A nanobody against a TonB C-terminal domain

The target was a TonB C-terminal domain-containing protein from a Betaproteobacteria bacterium. Its binding site combined a β-strand, a neighbouring helical stretch and a glycine-rich loop. All structures and binding outcomes described here were computed, and none was measured.

Target sequence: MNKAGVDRIEGTVLVTVNGDGTFTNVRVGSVNPGSMRNAVQRTFSTVLTDGGCRTKGDGEKFEVEIPFVMKLD

Starting nanobody sequence: QVQLVESGGGLVQAGGSLRLSCAASGFTIGDYDTHWYRQAPGKEREWVAAINGIDGDTHYADSVKGRFTISRDNAKNTVYLQMNSLKPEDTAVYYCNVLDFQPNGLLVLYWGQGTQVTVSA

The predicted pose of the binder on its target:
Amino acid sequence: MNKAGVDRIEGTVLVTVNGDGTFTNVRVGSVNPGSMRNAVQRTFSTVLTDGGCRTKGDGEKFEVEIPFVMKLD
Amino acid sequence: QVQLVESGGGLVQAGGSLRLSCAASGFTIGDYDTHWYRQAPGKEREWVAAINGIDGDTHYADSVKGRFTISRDNAKNTVYLQMNSLKPEDTAVYYCNVLDFQPNGLLVLYWGQGTQVTVSA
């Protein structure tokens, strides 16, 4: 992941939050540096959906744009 | 200072076993979701396994189900990946990461530096 000395990636991710707190429809909104867009898309699609990831659900389904920071070694 | 350090990689024959460690410092690993990923040369990073901080449930990629087990030792602040029945296609650098949903709505991912696993035919 840390190619060409990149140690920090920032941006936003759009996601649907289901009523049970699970996530679907994960998409990248913005990515800086932009060269990392595809890597970020794959990372968040996996960590938010395929790993059993959830937040506390409130029974409502909604879409949200979440700011993120990815810190690399 | 938040750090994740992977260890336990090495060279092993097909059919063998290894246990990887993801040791955390600067935070309590059991409060967060921890994931293992792997990346083979010339390939994209692949998700392998996760252990949830909320309830401790475990999840696995289909390619490793029944062979790999993720676990956590809170006293050692460490997450483990027990890898059994290893195959040459499991050869990769293995990374752990931690996903942190902060109260201000910011999503933060922490990655370790990786540990090499090589499985010979």

Residues are numbered sequentially along each chain, not by an antibody scheme. In the starting model, the binder's CDR3 lay along the target strand, where binder Leu107, Leu109 and Trp111 made backbone hydrogen bonds with target Pro67, Val69 and Lys71. From the framework, binder Tyr37 rested on target Thr46 and Val47, Glu44 formed a salt bridge with target Arg42, and Trp47 covered target Asp50 and Gly51. This nanobody served as the initial lead, and each design was made from the current lead and compared with it.

The first design carried Tyr110→Phe in CDR3, where the tyrosine had rested against target Lys71. Predicted affinity was lower. The complex could not be modelled with confidence, and the contacts did not explain why removing a hydroxyl should matter.

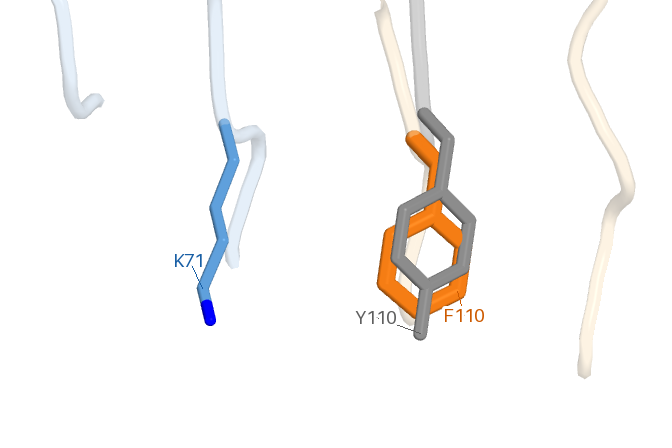
Tyr110→Phe beside target Lys71, with the old side chain in gray, the new one in orange and target residues in blue. Only one of the repeated predictions is pictured each time, with dashes for its possible hydrogen bonds; a bond that most other predictions lack is treated as absent in the text.

The next design combined Leu107→Phe with Tyr110→His. Leu107 had pointed into a hydrophobic pocket formed by target Phe44, Leu48 and Phe68, while Tyr110 lay on Lys71. The pair came out behind in the prediction, with no dependable binding geometry. A rigid ring may have suited the pocket poorly, but either edit could have been responsible.

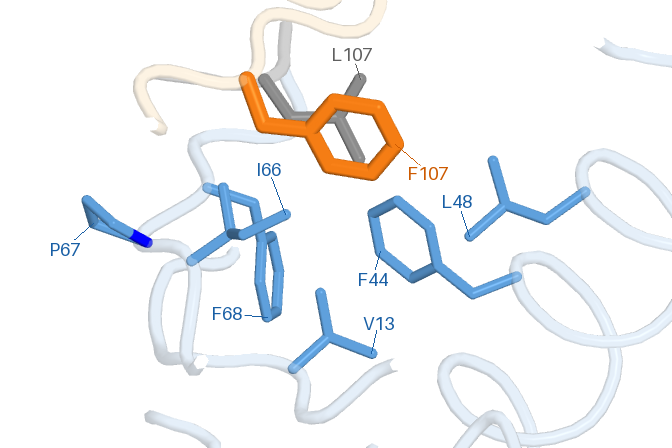
Leu107→Phe among target Val13, Phe44, Leu48, Ile66 and Phe68.

Asp33→Tyr in CDR1 was paired with Leu99→Phe in CDR3. Asp33 had only grazed target Cys53, and Leu99 had lightly brushed target Val47, Leu48 and Cys53. Predicted binding was reduced, and the binder's placement became uncertain. Light contact need not mean spare room, and one or both rings may have crowded this region.

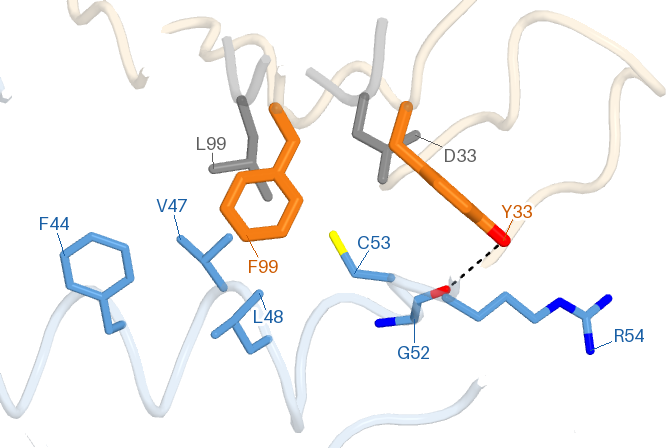
Leu99→Phe and Asp33→Tyr near target Val47, Leu48 and Cys53.

Leu107→Phe was then joined to Ala50→Leu. Leu107 had occupied the pocket, and Ala50, in CDR2, had sat against target Gly51. The modelled interaction got weaker and no reliable complex emerged. Glycine lets a partner approach its backbone closely, so leucine may have been too large there, although its effect could not be separated from that of Phe107.

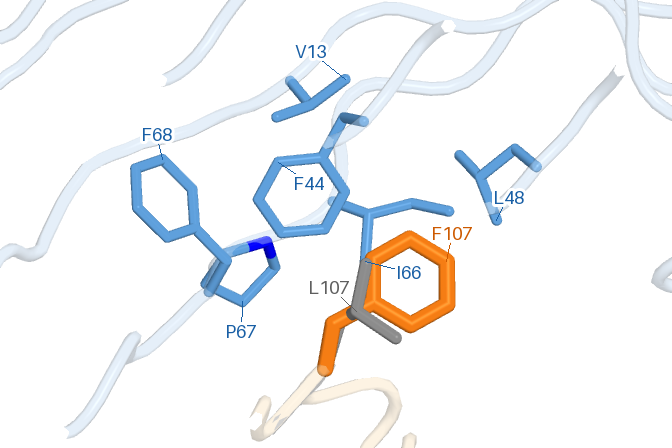
Leu107→Phe in the pocket lined by target Phe44, Leu48 and Phe68.

Another design brought together Ile54→Tyr and Val108→Glu. Ile54, in CDR2, had no lasting contact with the target, whereas Val108 leaned on target Lys71. The combination was predicted to be deleterious. Glutamate can pair with lysine, but there was no trustworthy model in which to look for a salt bridge, or to tell the two edits apart.

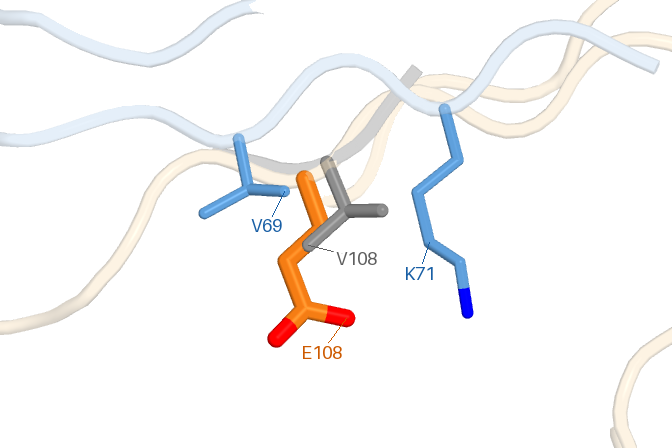
Val108→Glu near target Val69 and Lys71.

Leu107→Ile changed only the branching of the side chain that touched target Phe44, Leu48 and Phe68. Predicted affinity was much higher, and this design became the current lead. Ile107 kept the backbone hydrogen bonds and the contacts with Phe44 and Phe68, and exchanged Leu48 for target Ile66. Elsewhere, binder Tyr37 and Trp111 gained hydrogen bonds to the backbone of target Thr43 and Asp73, respectively, and binder Phe101 reached target Cys53. Tyr37 stopped packing against target Val47, as did binder Gln113 against Asp73. The new shape probably seated CDR3 better, perhaps helped by isoleucine's preference for β-strands.

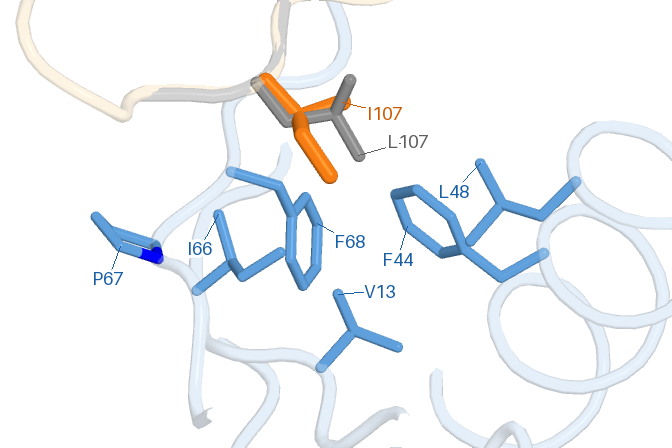
Leu107→Ile among target Phe44, Leu48, Ile66 and Phe68.

With Ile107 in place, Leu99→Phe was tried alone. In the current lead, Leu99 pressed against target Val47. The modelled interaction got much weaker, and the binder had no well-defined position. The ring was probably too bulky for the space beside the target helix.

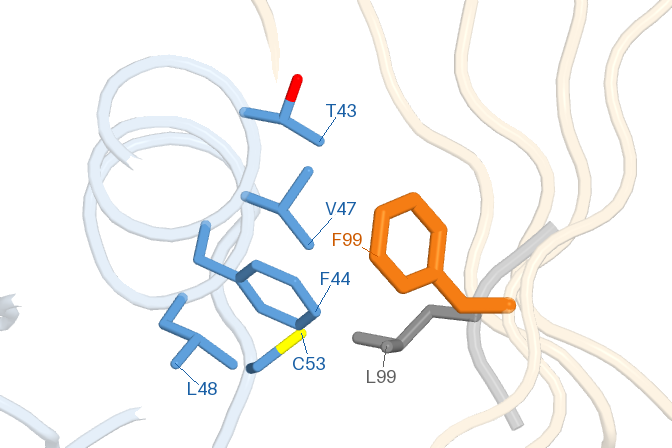
Leu99→Phe near target Phe44, Val47, Leu48 and Cys53.

Phe101→Ile was combined with the reversion Ile107→Leu. Phe101, in CDR3, had covered target Phe23, Leu48 and Cys53, and Ile107 had touched target Phe44, Ile66 and Phe68. This design came out far behind in the prediction. Leu107 held those contacts and added Leu48, but Ile101 made no persistent contact, and the salt bridge from binder Glu44 to target Arg42 disappeared. Both edits may have contributed, since one vacated a hydrophobic patch and the other undid an earlier gain.

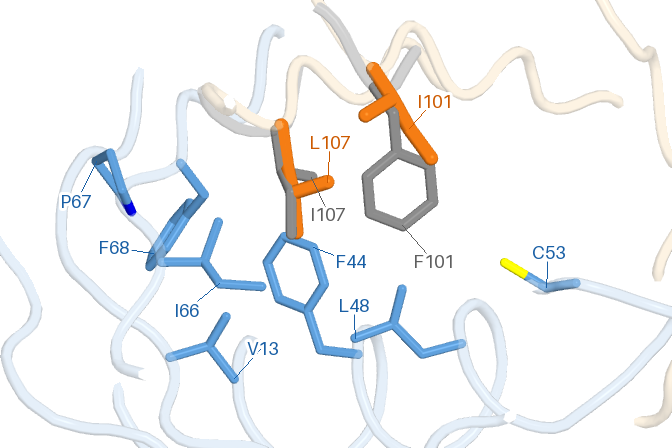
Ile107→Leu and Phe101→Ile near target Phe44, Leu48, Cys53, Ile66 and Phe68.

Leu99→Ala shortened the side chain that lay against target Val47. Predicted binding was greatly reduced, and the complex could not be confidently placed. Since phenylalanine had also fared badly, leucine appeared to be about the size this space required, with alanine probably leaving a cavity.

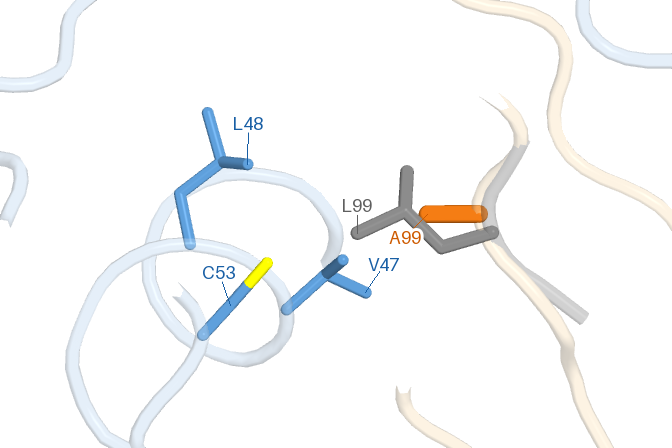
Leu99→Ala near target Val47, Leu48 and Cys53.

Phe101→Ile was next made by itself, replacing the ring that spanned target Phe23, Leu48 and Cys53. The edit was predicted to be strongly deleterious, and it left no credible binding arrangement. It was therefore costly even with Ile107 retained. Isoleucine is hydrophobic too, but probably lacked the reach and flat face needed to cover this patch.

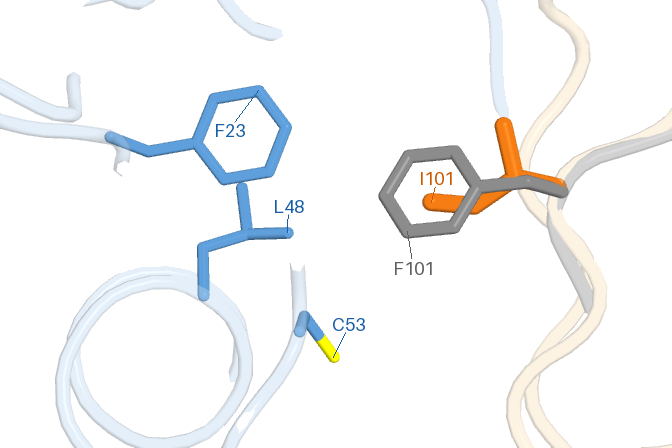
Phe101→Ile beside target Phe23, Leu48 and Cys53.

Leu106→Met and Ile107→Met altered adjacent CDR3 positions. Leu106 had lain along target Pro67, Phe68 and Val69, while Ile107 met Phe44, Ile66 and Phe68 in the pocket. The modelled interaction got stronger, and both methionines were carried forward in the new lead. Met106 kept the same partners, whereas Met107 added target Val13 and Leu48 without losing the backbone hydrogen bonds. Binder Leu109 and Trp111 lost contact with target Val47 and Thr43, respectively. A long, flexible side chain plausibly filled the pocket more completely, though neither edit was tested alone.

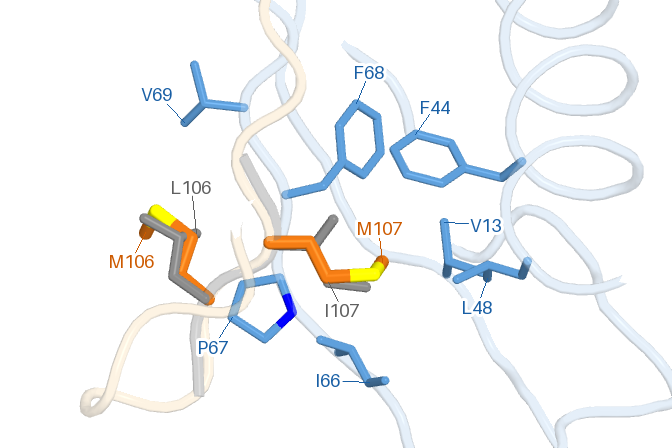
Ile107→Met and Leu106→Met with target Val13, Phe44, Leu48 and Ile66 to Val69.

The following design carried His59→Tyr and Gly105→Ser. His59, in CDR2, had rested on target Gly51 and Gly52, and Gly105, in CDR3, had skimmed target Ile66 and Pro67. Predicted affinity was far lower. The new residues kept those same contacts, but binder Phe101 lost target Leu48 and Cys53, and binder Tyr37 traded its hydrogen bond to target Thr43 for packing on Val47. A larger ring at the glycine loop or a less flexible CDR3 might have disturbed the fit.

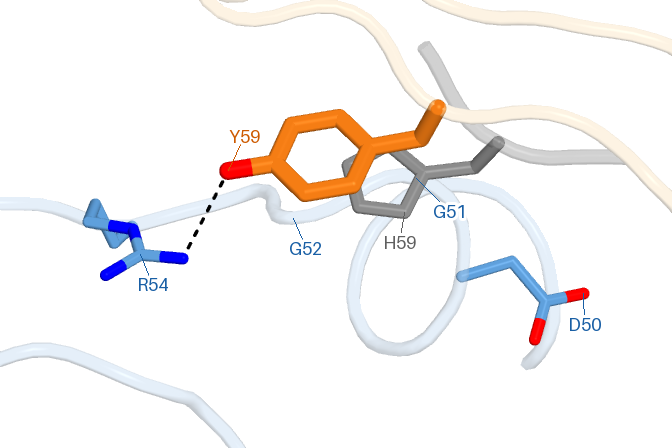
His59→Tyr near target Asp50, Gly51, Gly52 and Arg54.

Asp31→Asn removed a charge from a CDR1 residue that had no consistent contact with the target. It came out behind in the prediction. Asn31 also stayed clear of the target, yet binder His35 lost its contact with target Val47, and binder Tyr37 packed on Val47 while losing hydrogen bonds to target Thr43 and Thr46. Any effect was presumably indirect, as the local contacts offered no explanation.

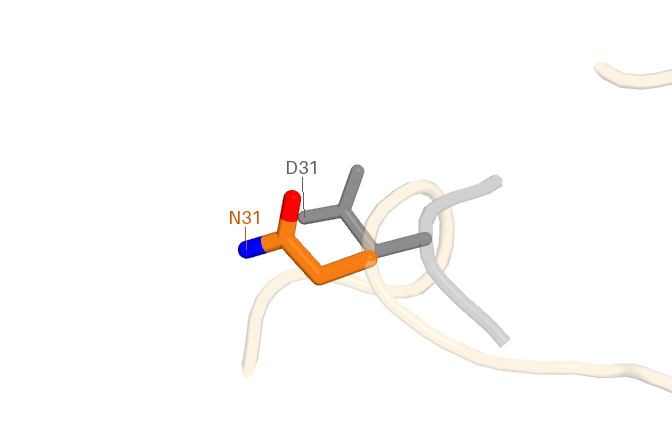
Asp31→Asn, with no target residue close enough to be drawn.

Ile54→Asp was made together with Tyr110→Asn. Ile54 had remained out of regular contact with the target, and Tyr110 had lain against target Lys71. Predicted binding was improved, so both edits entered the current lead. Asp54 likewise made no stable contact and Asn110 only brushed Lys71, while binder His59 gained a hydrogen bond to the backbone of target Gly51. Polar residues may have suited these peripheral positions, but the credit could not be divided. An aromatic ring at position 110 was evidently dispensable in this combination.

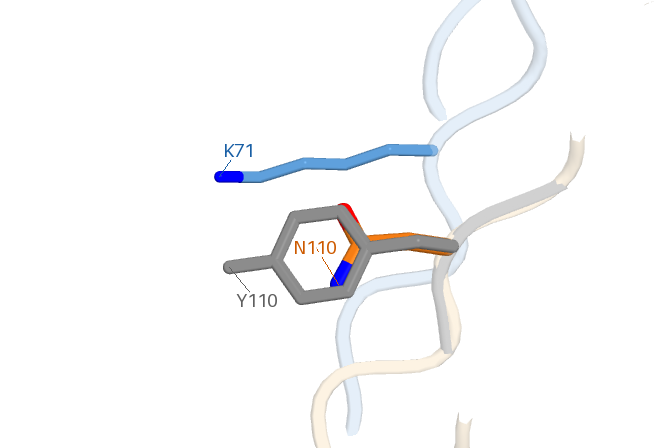
Tyr110→Asn beside target Lys71.

Met106→Leu was paired with Leu109→Val. Met106 had run along target Pro67 to Val69, and Leu109 had touched target Phe44 and Met70 while its backbone bonded to Val69 and Lys71. The modelled interaction became far weaker, with no convincing placement of the binder. Earlier leads had accommodated Leu106, which suggested that valine was too short at position 109, although this was not isolated.

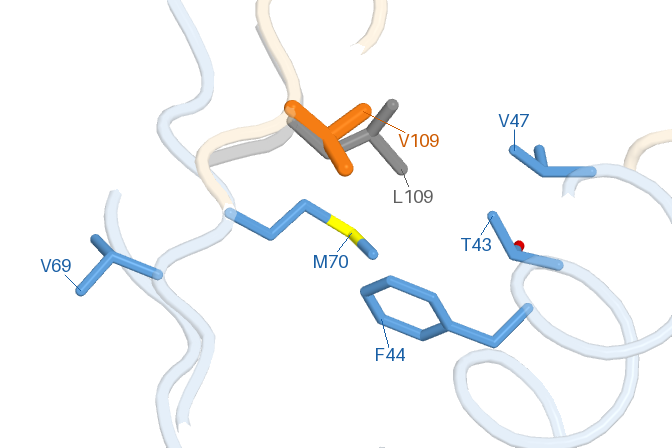
Leu109→Val near target Phe44, Val47, Val69 and Met70.

Asn52→Tyr replaced a CDR2 residue that hydrogen-bonded to the backbone of target Gly51. Predicted binding fell sharply, and the modelled complex was unreliable. The long aromatic side chain probably could not reproduce the close approach of asparagine's amide to the loop.

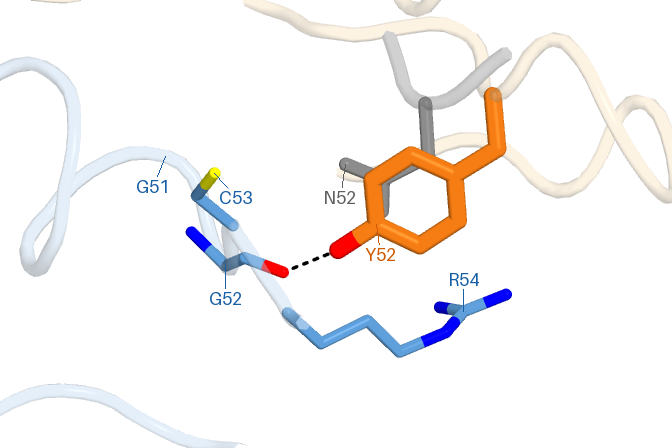
Asn52→Tyr near target Gly51, Gly52, Cys53 and Arg54.

His35→Val in CDR1 accompanied Met107→Tyr. His35 had touched target Val47, and Met107 had filled the pocket of target Val13, Phe44, Leu48, Ile66 and Phe68. The pair was predicted to be highly deleterious, and no binding geometry could be trusted. Burying a hydroxyl among nonpolar side chains is usually costly, but shortening residue 35 could also have mattered.

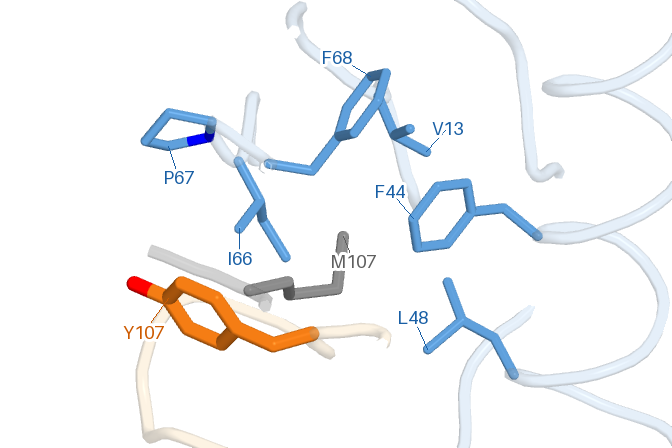
Met107→Tyr, laid onto the earlier design's pose, among target Val13, Phe44, Leu48, Ile66 and Phe68.

Asn52→Ser was combined with Met107→Phe, changing both the residue bonded to target Gly51 and the occupant of the pocket. The design finished far behind in the prediction. Phe107 kept methionine's contacts, but Ser52 no longer engaged the target and the binder shifted. Binder His59 lost its hydrogen bond to Gly51, and binder Tyr37 and Arg45 stopped packing on target Thr46 and Met1, respectively. Serine may have been too short, or the ring may have fitted only by displacing the binder.

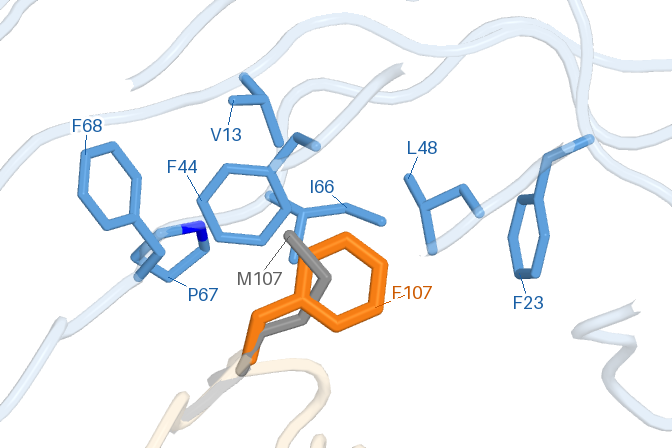
Met107→Phe among target Val13, Phe23, Phe44, Leu48, Ile66 and Phe68.

The best design overall carried Ile54→Asp, Leu106→Met, Leu107→Met and Tyr110→Asn. Its predicted affinity was much higher than that of the starting nanobody, and its interface was modelled with confidence.

Final nanobody sequence: QVQLVESGGGLVQAGGSLRLSCAASGFTIGDYDTHWYRQAPGKEREWVAAINGDDGDTHYADSVKGRFTISRDNAKNTVYLQMNSLKPEDTAVYYCNVLDFQPNGMMVLNWGQGTQVTVSA

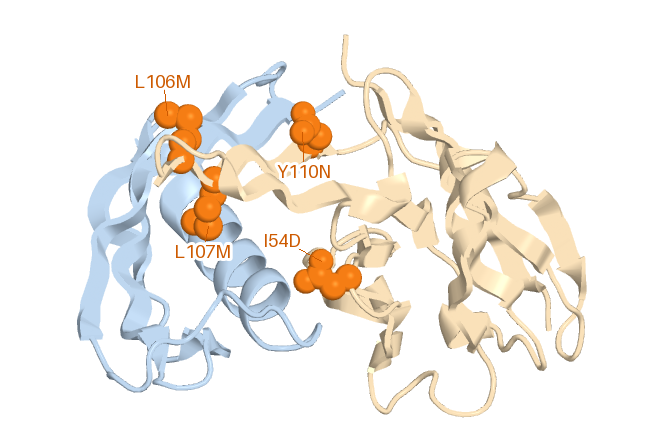
The whole final complex, with the target in pale blue, the binder in pale orange and the side chains that differ from the start as orange spheres.

For this target, the predictions favored a CDR3 that paired its backbone with the strand from target Pro67 to Lys71 and filled the hydrophobic surface beside it. Binder position 107 did best with a nonpolar, nonaromatic side chain: isoleucine surpassed leucine, and methionine went further when accompanied by Met106. Binder Leu109 and Trp111 continued the packing over target Phe44, Met70 and Leu72. Single edits supported an aromatic residue at binder position 101, facing target Phe23 and Cys53, and a leucine-sized one at position 99.

Along the helix and glycine loop, the favored design kept binder His35 against target Val47, Tyr37 hydrogen-bonded to the helix, Trp47 and a small Ala50 against the loop, and polar Asn52 and His59 bonded to the backbone of target Gly51. Binder positions 54 and 110 accepted small polar residues when changed together. The predictions argued against a much larger or smaller residue at 99, losing the ring at 101, tyrosine at 52, phenylalanine at 110 and asparagine in place of Asp31. They also disfavored aromatic residues at 107 and valine at 109, though less certainly, because those were only tried alongside other edits.